A methionine sits in the middle of this site on a META domain-containing protein from Flavobacterium, just where a strand of the target gives way to a loop. A neighbouring helix completes the surface offered to a 94-residue minibinder.

Target sequence: MKIKSFTLLLLILLITGCNSTIKTTNESTIGSITEKYWKLKSIEGKEVVFKENQEREIFITLRMNDKTVTGFAGCNTLSGEYTLEGNNRISFKNIAVTMKICPNVGNDESKLLKVLELAKNYSVTNDVLTLSSDKKVSLAVFEAVYM

Starting binder: MKKVKAYIYEGDEEEEPEPEEEYVADLDGIDGLEELLSSDRYRIEPEMKAGNITIADSSDLDTIDELREALEYIKKKAKDLDAEEIELKIYERN

A model of the two together, with the target as the first chain:
């Protein structure tokens, strides 16, 4: 009596976590900060909105071969230098910005430049770059864009 | 308010290593520079520091109105960044 009930459980059912192999790996090289088109998503928790007369999205790219940062700050192009230390430290210096004046731009450009001035830490997880202050306060969030 | 230090040059910088004139003002007084200028055409090289960021540019300006717009832009940017050191080189062009 008792024995026949057990044989029915024979396991056809343990087909459960096949999807668990979908690793949440940070090793996919998405964690690399360099050579990415980093679209600015937010500054200090506020979403950055595409302005009416804005030529293109605000972005930065960190070039590996010459250790330069380049990008578009909302009206003007920017270029400068970055330094990485360890696996989570970053700093920026010698930022040059063109002098074009754009109507209806607000102050997102100046806010981005302030982020670059204050940034001391970075993290990259799942195509998201976060720049943080020396006190680990989040300054800006970027998302990688792939063409 | 931070000080702006401006250096005024005649012609190309390579041939005029010393400024013709220096101007120092509070940032809000940057417009006073215009009184020292006699050309319609300029090259300007602003530089400002905000912490460990040095922001520098170079622009050619073809009218006095473009100079006024550039000075206003420099003023606004310096305020937005809370810049500590603001230097401006102005080259008068013929």
């Amino acid at each position: 009596m008792k024995i026949k009930s057990f044989t029915l459980l024979l396991l056809i059912l343990l087909i459960t976590g096949c999807n668990s192999t979908i690793k949440t790996t940070n090793e996919s090289t998405i964690g690399s900060i360099t050579e990415k088109y980093w679209k600015l998503k937010s500054i200090e928790g506020k979403e950055v909105v595409f302005k009416e007369n804005q030529e293109r999205e605000i972005f930065i790219t960190l070039r590996m071969n010459d250790k330069t940062v380049t990008g578009f700050a909302g009206c003007n192009t920017l270029s400068g230098e970055y330094t990485l230390e360890g696996n989570n430290r970053i700093s920026f210096k010698n930022i040059a910005v063109t002098m074009k004046i754009c109507p209806n731009v607000g102050n997102d450009e100046s806010k981005l430049l302030k982020v670059l001035e204050l940034a001391k830490n970075y993290s990259v997880t799942n195509d998201v770059l976060t720049l943080s202050s020396d006190k680990k306060v989040s300054l800006a969030v970027f998302e990688a864009v792939y063409m | 308010m931070k000080k702006v230090k401006a250096y005024i040059y005649e012609g190309d910088e390579e041939e005029e290593p010393e400024p013709e004139e220096e101007y120092v003002a509070d940032l809000d007084g940057i417009d006073g520079l215009e009184e020292l200028l006699s050309s319609d055409r300029y090259r300007i090289e602003p530089e400002m520091k905000a912490g460990n960021i040095t922001i520098a540019d170079s622009s050619d300006l073809d009218t006095i109105d473009e100079l006024r717009e550039a000075l206003e832009y420099i003023k606004k940017k310096a305020k937005d960044l809370d810049a500590e050191e603001i230097e401006l080189k102005i080259y008068e062009r013929n």

That methionine is the target's M99, initially surrounded by binder residues P46, D57, S59, Y73 and I74. The binder's fourth strand makes backbone hydrogen bonds with target I95, while its second helix lies against target E109, S110, L113 and K114. Every structure here, and every rise, fall or tie in binding, is a computed estimate rather than a measurement. Each step edits the current lead, the best design so far.

Binder residues E35, in the first helix, and S58, in a loop, have no stable contact with the target. Would E35P/S58L be a predicted gain or loss for binding?

Result: A large loss, and the starting design remains the lead. The variant cannot be placed reliably on the target. Proline may disrupt the helix, or leucine may disturb the loop near target M99, but the effects cannot be separated.

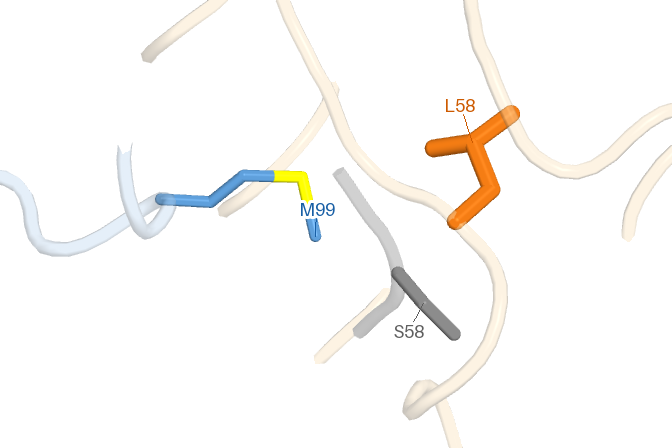
S58L near target M99, with the old side chain gray, the new one orange and target residues blue. Each close-up shows one of several predicted models, with close polar atoms joined by dashes; the discussion ignores those that don't recur across predictions.

The binder's A50, in the third strand, grazes target E117. Its loop residue D57 rests against target V97, T98 and M99 and hydrogen-bonds to the M99 backbone. Does A50R/D57V leave predicted binding unchanged?

Result: No, it falls sharply, and both edits are dropped. No dependable bound arrangement emerges. Valine cannot supply aspartate's side-chain hydrogen bond, a plausible cause, though the bulky arginine may also contribute.

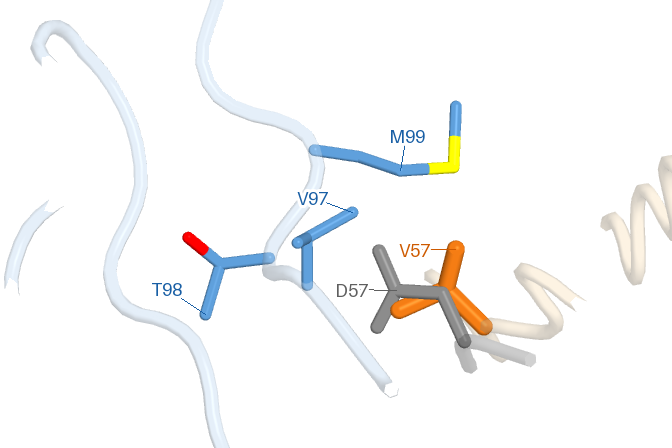
D57V beside target V97, T98 and M99.

Y7, in the binder's first strand, makes no lasting target contact, while S59, in the fifth, touches target M99. Does Y7K/S59N improve modelled binding?

Result: Yes, and the variant becomes the current lead. N59 now meets target T98, while K7 stays out of contact. Location makes the longer polar side chain at 59 the likelier contributor, but neither edit is tested alone.

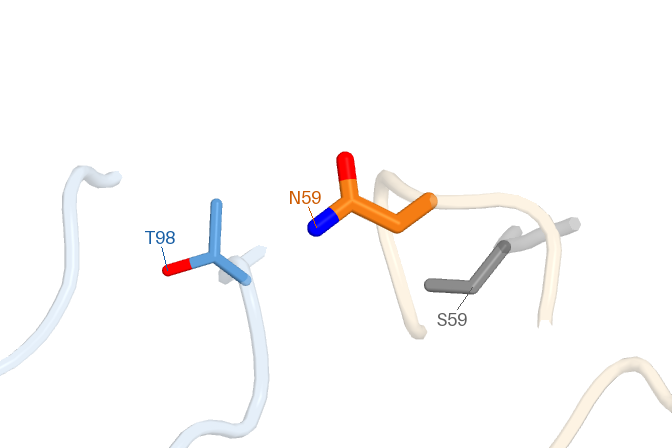
S59N beside target T98, with the old binder overlaid on the new pose.

D28, in the binder's first helix, has no regular partner on the target. Is D28E predicted to strengthen or weaken binding?

Result: Neither; predicted binding stays about the same, and the lead stands. E28 also lies off the interface, where exchanging one acid for another probably matters little.

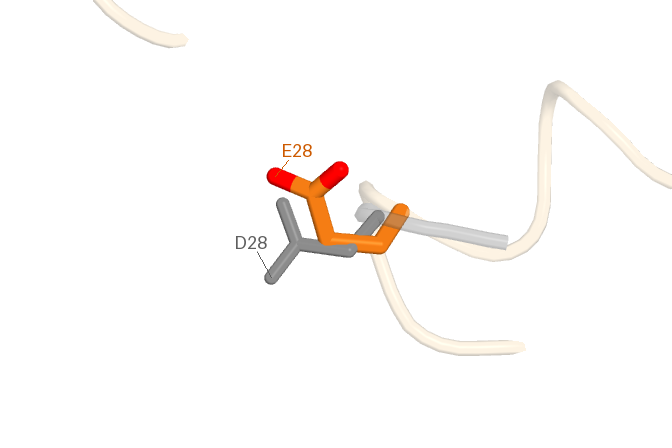
D28E, with the old binder overlaid on the new pose and no target residue near enough to draw.

D80, in the binder's second helix, touches and hydrogen-bonds to target S110. In predicted binding, is D80Q an improvement or a regression over the current lead?

Result: A regression, so D80 stays. Glutamine keeps both interactions with S110, so the contacts do not explain the decline. The missing negative charge may matter, perhaps because the same target helix carries K114.

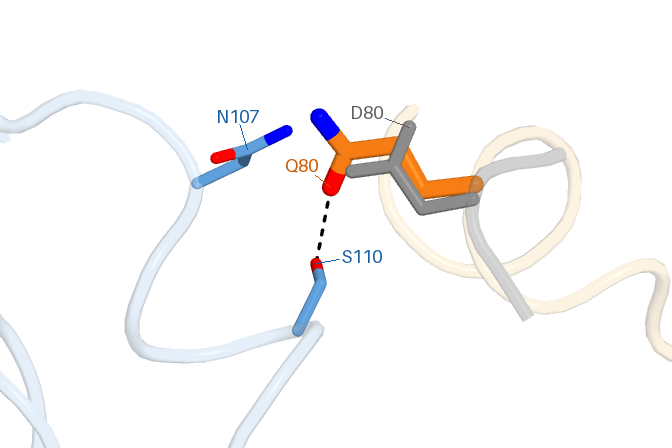
D80Q beside target N107 and S110.

In the current lead, binder D57 lies against target M99, and binder N59 against target T98. Does D57N/N59A leave computed affinity intact?

Result: No, it drops steeply, and the pair is discarded. Yet N57 touches target V97, T98 and M99 and bonds to the V97 and T98 backbone, while A59 meets M99. Binder I53 also reaches target F92, and the backbone of binder L81 bonds to target K114. These added contacts do not account for the loss, which could reflect removing the charge at 57, the amide at 59, or both.

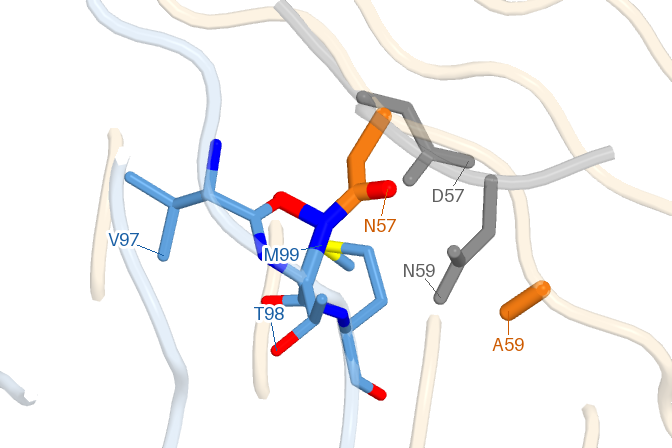
D57N/N59A beside target V97, T98 and M99.

The binder's helical D80 still holds its hydrogen bond to target S110. Would D80K be a gain or a loss for modelled binding?

Result: A large loss, and the lead is unchanged. The binder no longer finds a trustworthy placement. Since neutralizing this position hurts and reversing its charge hurts more, a preference for negative charge is a reasonable inference.

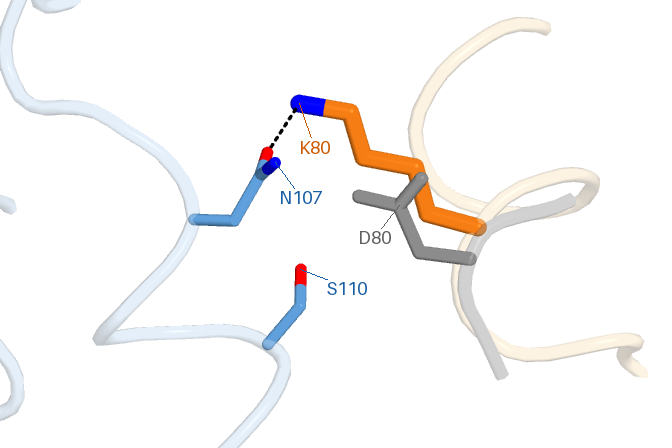
D80K beside target N107 and S110.

I55, in the binder's fourth strand, only brushes target I95, V97, M99 and L113. Does I55M leave predicted binding unchanged?

Result: No, it goes up, and I55M is carried forward. M55 settles against target V97 and M99, probably because a long, flexible, unbranched chain reaches hydrophobic surface that isoleucine cannot. Elsewhere, the backbones of binder N52 and A56 gain hydrogen bonds to target E117 and M99, respectively. Binder N59 reaches target I101, while binder Y73 loses touch with M99.

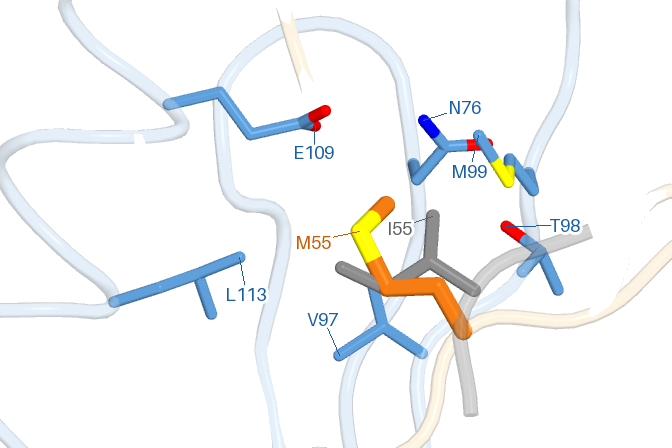
I55M among target N76, V97, T98, M99, E109 and L113, with the old binder overlaid on the new pose.

The binder's loop residue N52 touches target K93 and E117. It hydrogen-bonds to the target's F92 backbone and, through its own backbone, to I95 and E117. Does N52G improve computed binding?

Result: No, it is roughly neutral, and N52 is retained. Glycine keeps only the backbone pairing with I95, which suggests that the asparagine side chain adds little overall.

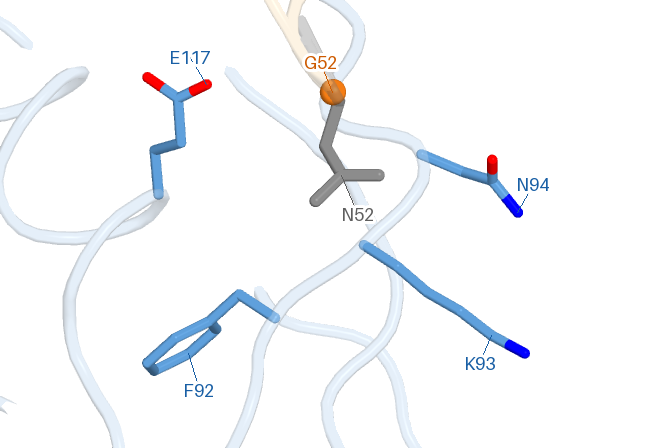
N52G beside target F92, K93, N94 and E117.

Y73, in the binder's second helix, leans on target I101 and C102 and hydrogen-bonds to the K100 backbone. Is Y73I predicted to strengthen or weaken binding?

Result: Neither; the prediction hardly moves, and the lead stays. I73 touches target P103 instead, and binder K77 loses its contact with target M99 and its bond to S110. A different hydrophobic contact with this loop may be enough to compensate.

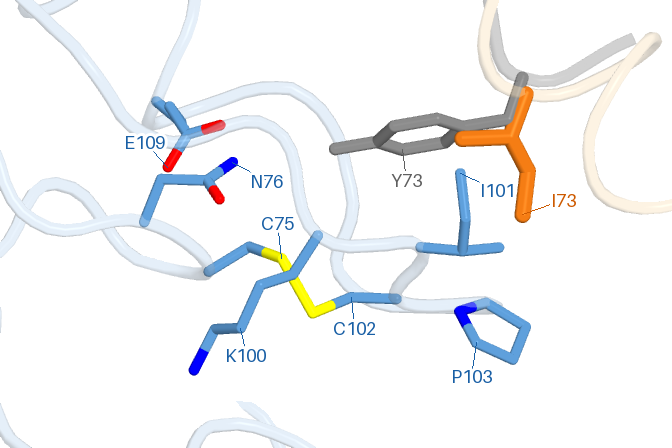
Y73I near target N76, K100, I101, C102 and P103.

A56, in the binder's fourth strand, pairs through its backbone with target V97 and M99. The binder's loop residue T63 has no persistent target contact. Is A56S/T63D an improvement or a regression in expected binding?

Result: An improvement, and both edits join the current lead. S56 keeps the same backbone pairing and D63 remains off the interface, so the contacts offer no explanation. Serine might suit a partly exposed strand, or aspartate might help the loop, but neither can be credited alone.

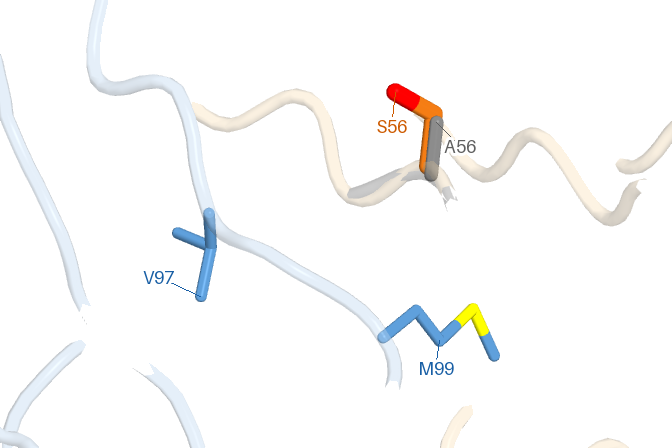
A56S beside target V97 and M99.

Binder T54, also in the fourth strand, pairs with the backbone of target I95 and V97. Binder N59 now bonds to the target's M99 backbone and touches I101. Does T54A/N59F leave predicted affinity intact?

Result: No, it drops, and neither edit is kept. A54 preserves the pairing, while F59 touches M99 and I101 without the hydrogen bond. Binder E69, A70 and Y73 lose contact with target P103, I101 and C102, respectively, although Y73 gains target K100 and binder N52 bonds to target F92. The phenyl ring may displace the helix from the target loop, and alanine may also make a less stable strand than threonine.

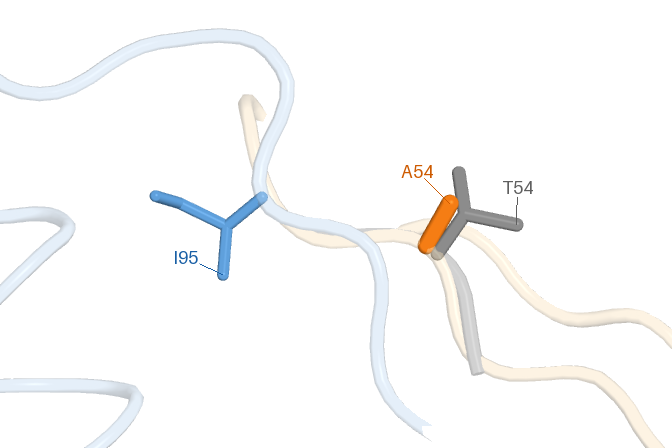
T54A beside target I95.

The binder's M55 nestles against target V97 and M99, and its loop residue D82 skims target K114. Would M55Y/D82G be a gain or a loss for computed binding?

Result: A large loss, so the lead holds. Y55 touches V97, M99 and also target L113, while G82 has no stable contact. Binder N52 loses its interactions with target K93 and its backbone bond to E117, and binder E69 leaves target P103. A rigid ring may wedge the surfaces out of alignment, though glycine could also loosen the end of the helix.

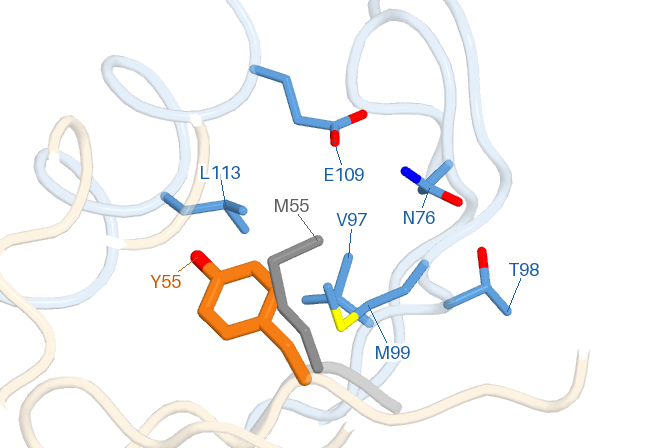
M55Y among target N76, V97, T98, M99, E109 and L113.

Binder N52 lies against target K93 and E117, with its backbone bonded to I95 and E117. Binder E69, in the second helix, touches target P103. Does N52M/E69Y leave modelled binding unchanged?

Result: Yes, essentially, and the pair is not adopted. M52 keeps the I95 pairing and spreads over target F92, K93, I95 and E117. Y69 meets target I101 and C102 and bonds to the C102 backbone, while binder N59 gains a bond to the I101 backbone. These additions at the edges of the site may simply balance what they replace.

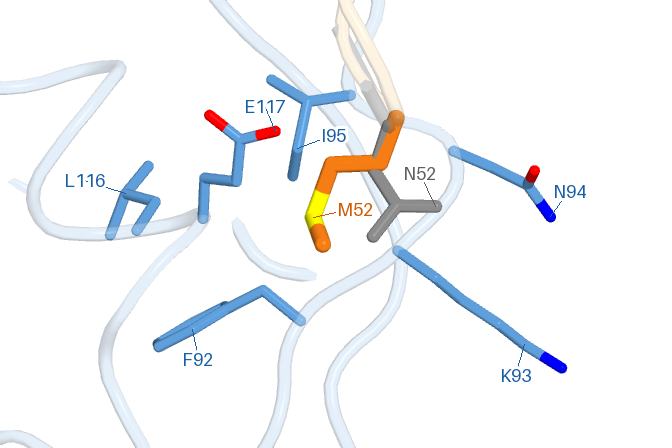
N52M beside target F92, K93, N94, I95, L116 and E117.

The current lead still has E69 resting on target P103. Does E69Q improve predicted binding?

Result: No, it is about neutral, and E69 remains. Q69 makes only glancing contact with target I101 and P103, suggesting that neither the charge nor close contact matters much here.

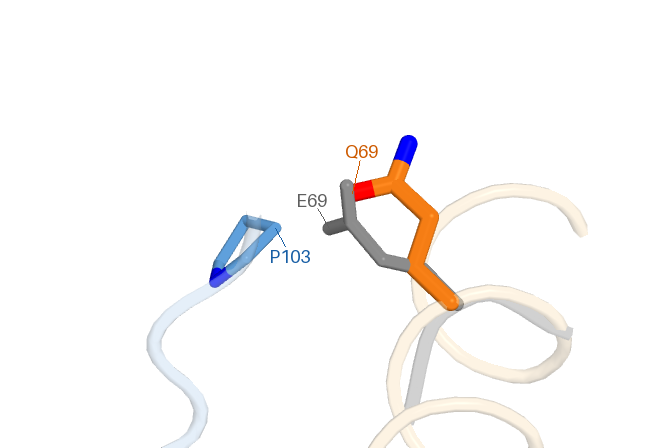
E69Q beside target P103.

Binder M55 contacts target V97 and M99, and binder A70, in the second helix, contacts target I101. Is M55L/A70L predicted to strengthen or weaken binding?

Result: It is predicted to weaken it, and the edits are set aside. Both leucines keep those partners, but binder M48 loses target M99, N59 loses its bond to the M99 backbone, and N52 its bond to target E117. New contacts join binder N52 to target F92 and binder E69 to target I101. Branching at 55 or added bulk at 70 may disturb the fit around M99.

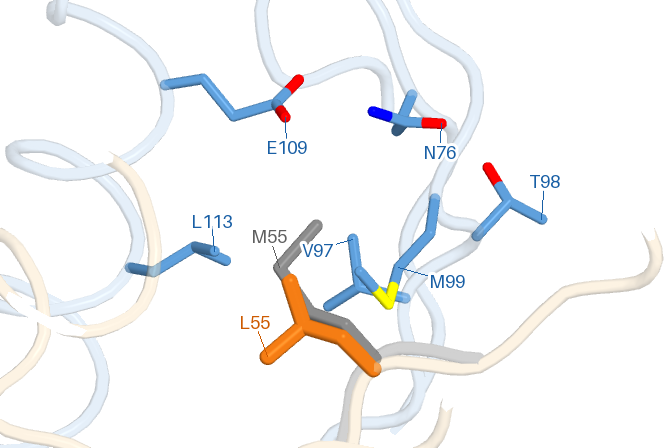
M55L among target N76, V97, T98, M99, E109 and L113.

Binder Y73 still lies along target I101 and C102, bonded to the K100 backbone. In computed binding, is Y73M an improvement or a regression over the current lead?

Result: Neither; it performs on par, and Y73 is kept. M73 touches target M99 and I101, while binder K77 again loses its M99 contact and its bond to target S110. As with isoleucine, a hydrophobic side chain appears sufficient without the tyrosine hydroxyl.

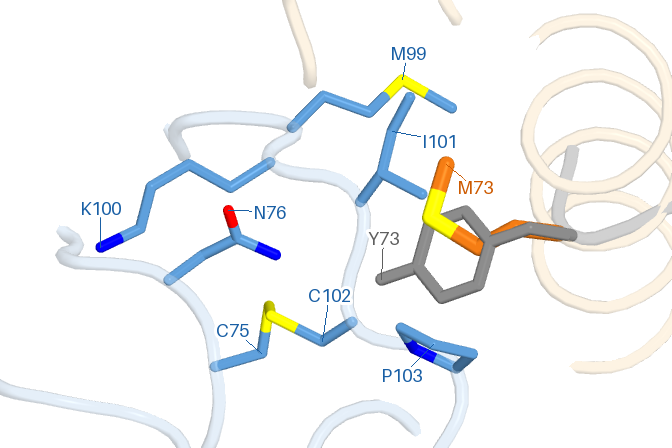
Y73M near target M99, K100, I101, C102 and P103.

A50, in the binder's third strand, is in only faint contact with target E117. Does A50S leave expected affinity intact?

Result: Yes, it is intact, and the lead does not change. S50 just brushes target K114 and E117, probably too lightly for its hydroxyl to matter.

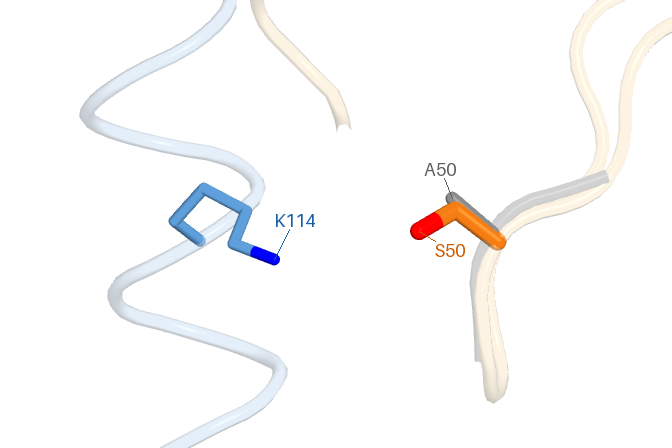
A50S beside target K114.

The best design overall carries Y7K/I55M/A56S/S59N/T63D and is predicted to bind far better than the starting binder, with a confidently modelled interface.

Final binder: MKKVKAKIYEGDEEEEPEPEEEYVADLDGIDGLEELLSSDRYRIEPEMKAGNITMSDSNDLDDIDELREALEYIKKKAKDLDAEEIELKIYERN

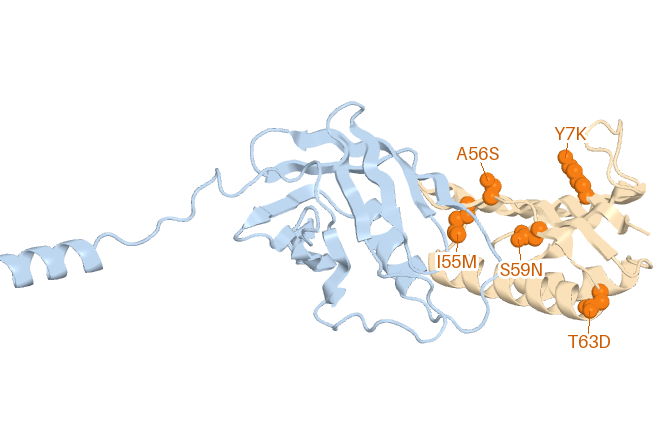
The whole final complex, with the target pale blue, the binder pale orange and side chains that differ from the start as orange spheres.

For this target, the predictions favor a binder that pairs with the I95 to M99 stretch and encloses the M99 side chain. Binder positions 52, 54 and 56 supply the backbone hydrogen bonds, while P46, M48, M55 and I74 give M99 a hydrophobic surround. Flexible methionine at 55 is the only edit shown to help on its own. Isoleucine does less well there, as do the paired edits containing leucine or tyrosine.

Along the target's M99 to I101 loop, the predictions favor polar residues that bond to exposed backbone, namely binder D57 and N59, although that evidence comes from paired edits. Against the target helix, the best model has hydrophobic I53 and L81 covering target L113, a salt bridge from K77 to target E109, and an acidic D80 beside target S110. Of these, only D80 is tested directly. Binder position 73 accepts tyrosine, isoleucine or methionine, and positions 52 and 69 tolerate varied side chains.

The predictions argue against neutralizing or reversing the charge at binder position 80 and, less certainly, against replacing D57, adding bulk at 59 or 70, or putting proline in the first helix. They also give no automatic reward for extra contacts, so the fit around target M99 appears a better guide than the amount of surface touched.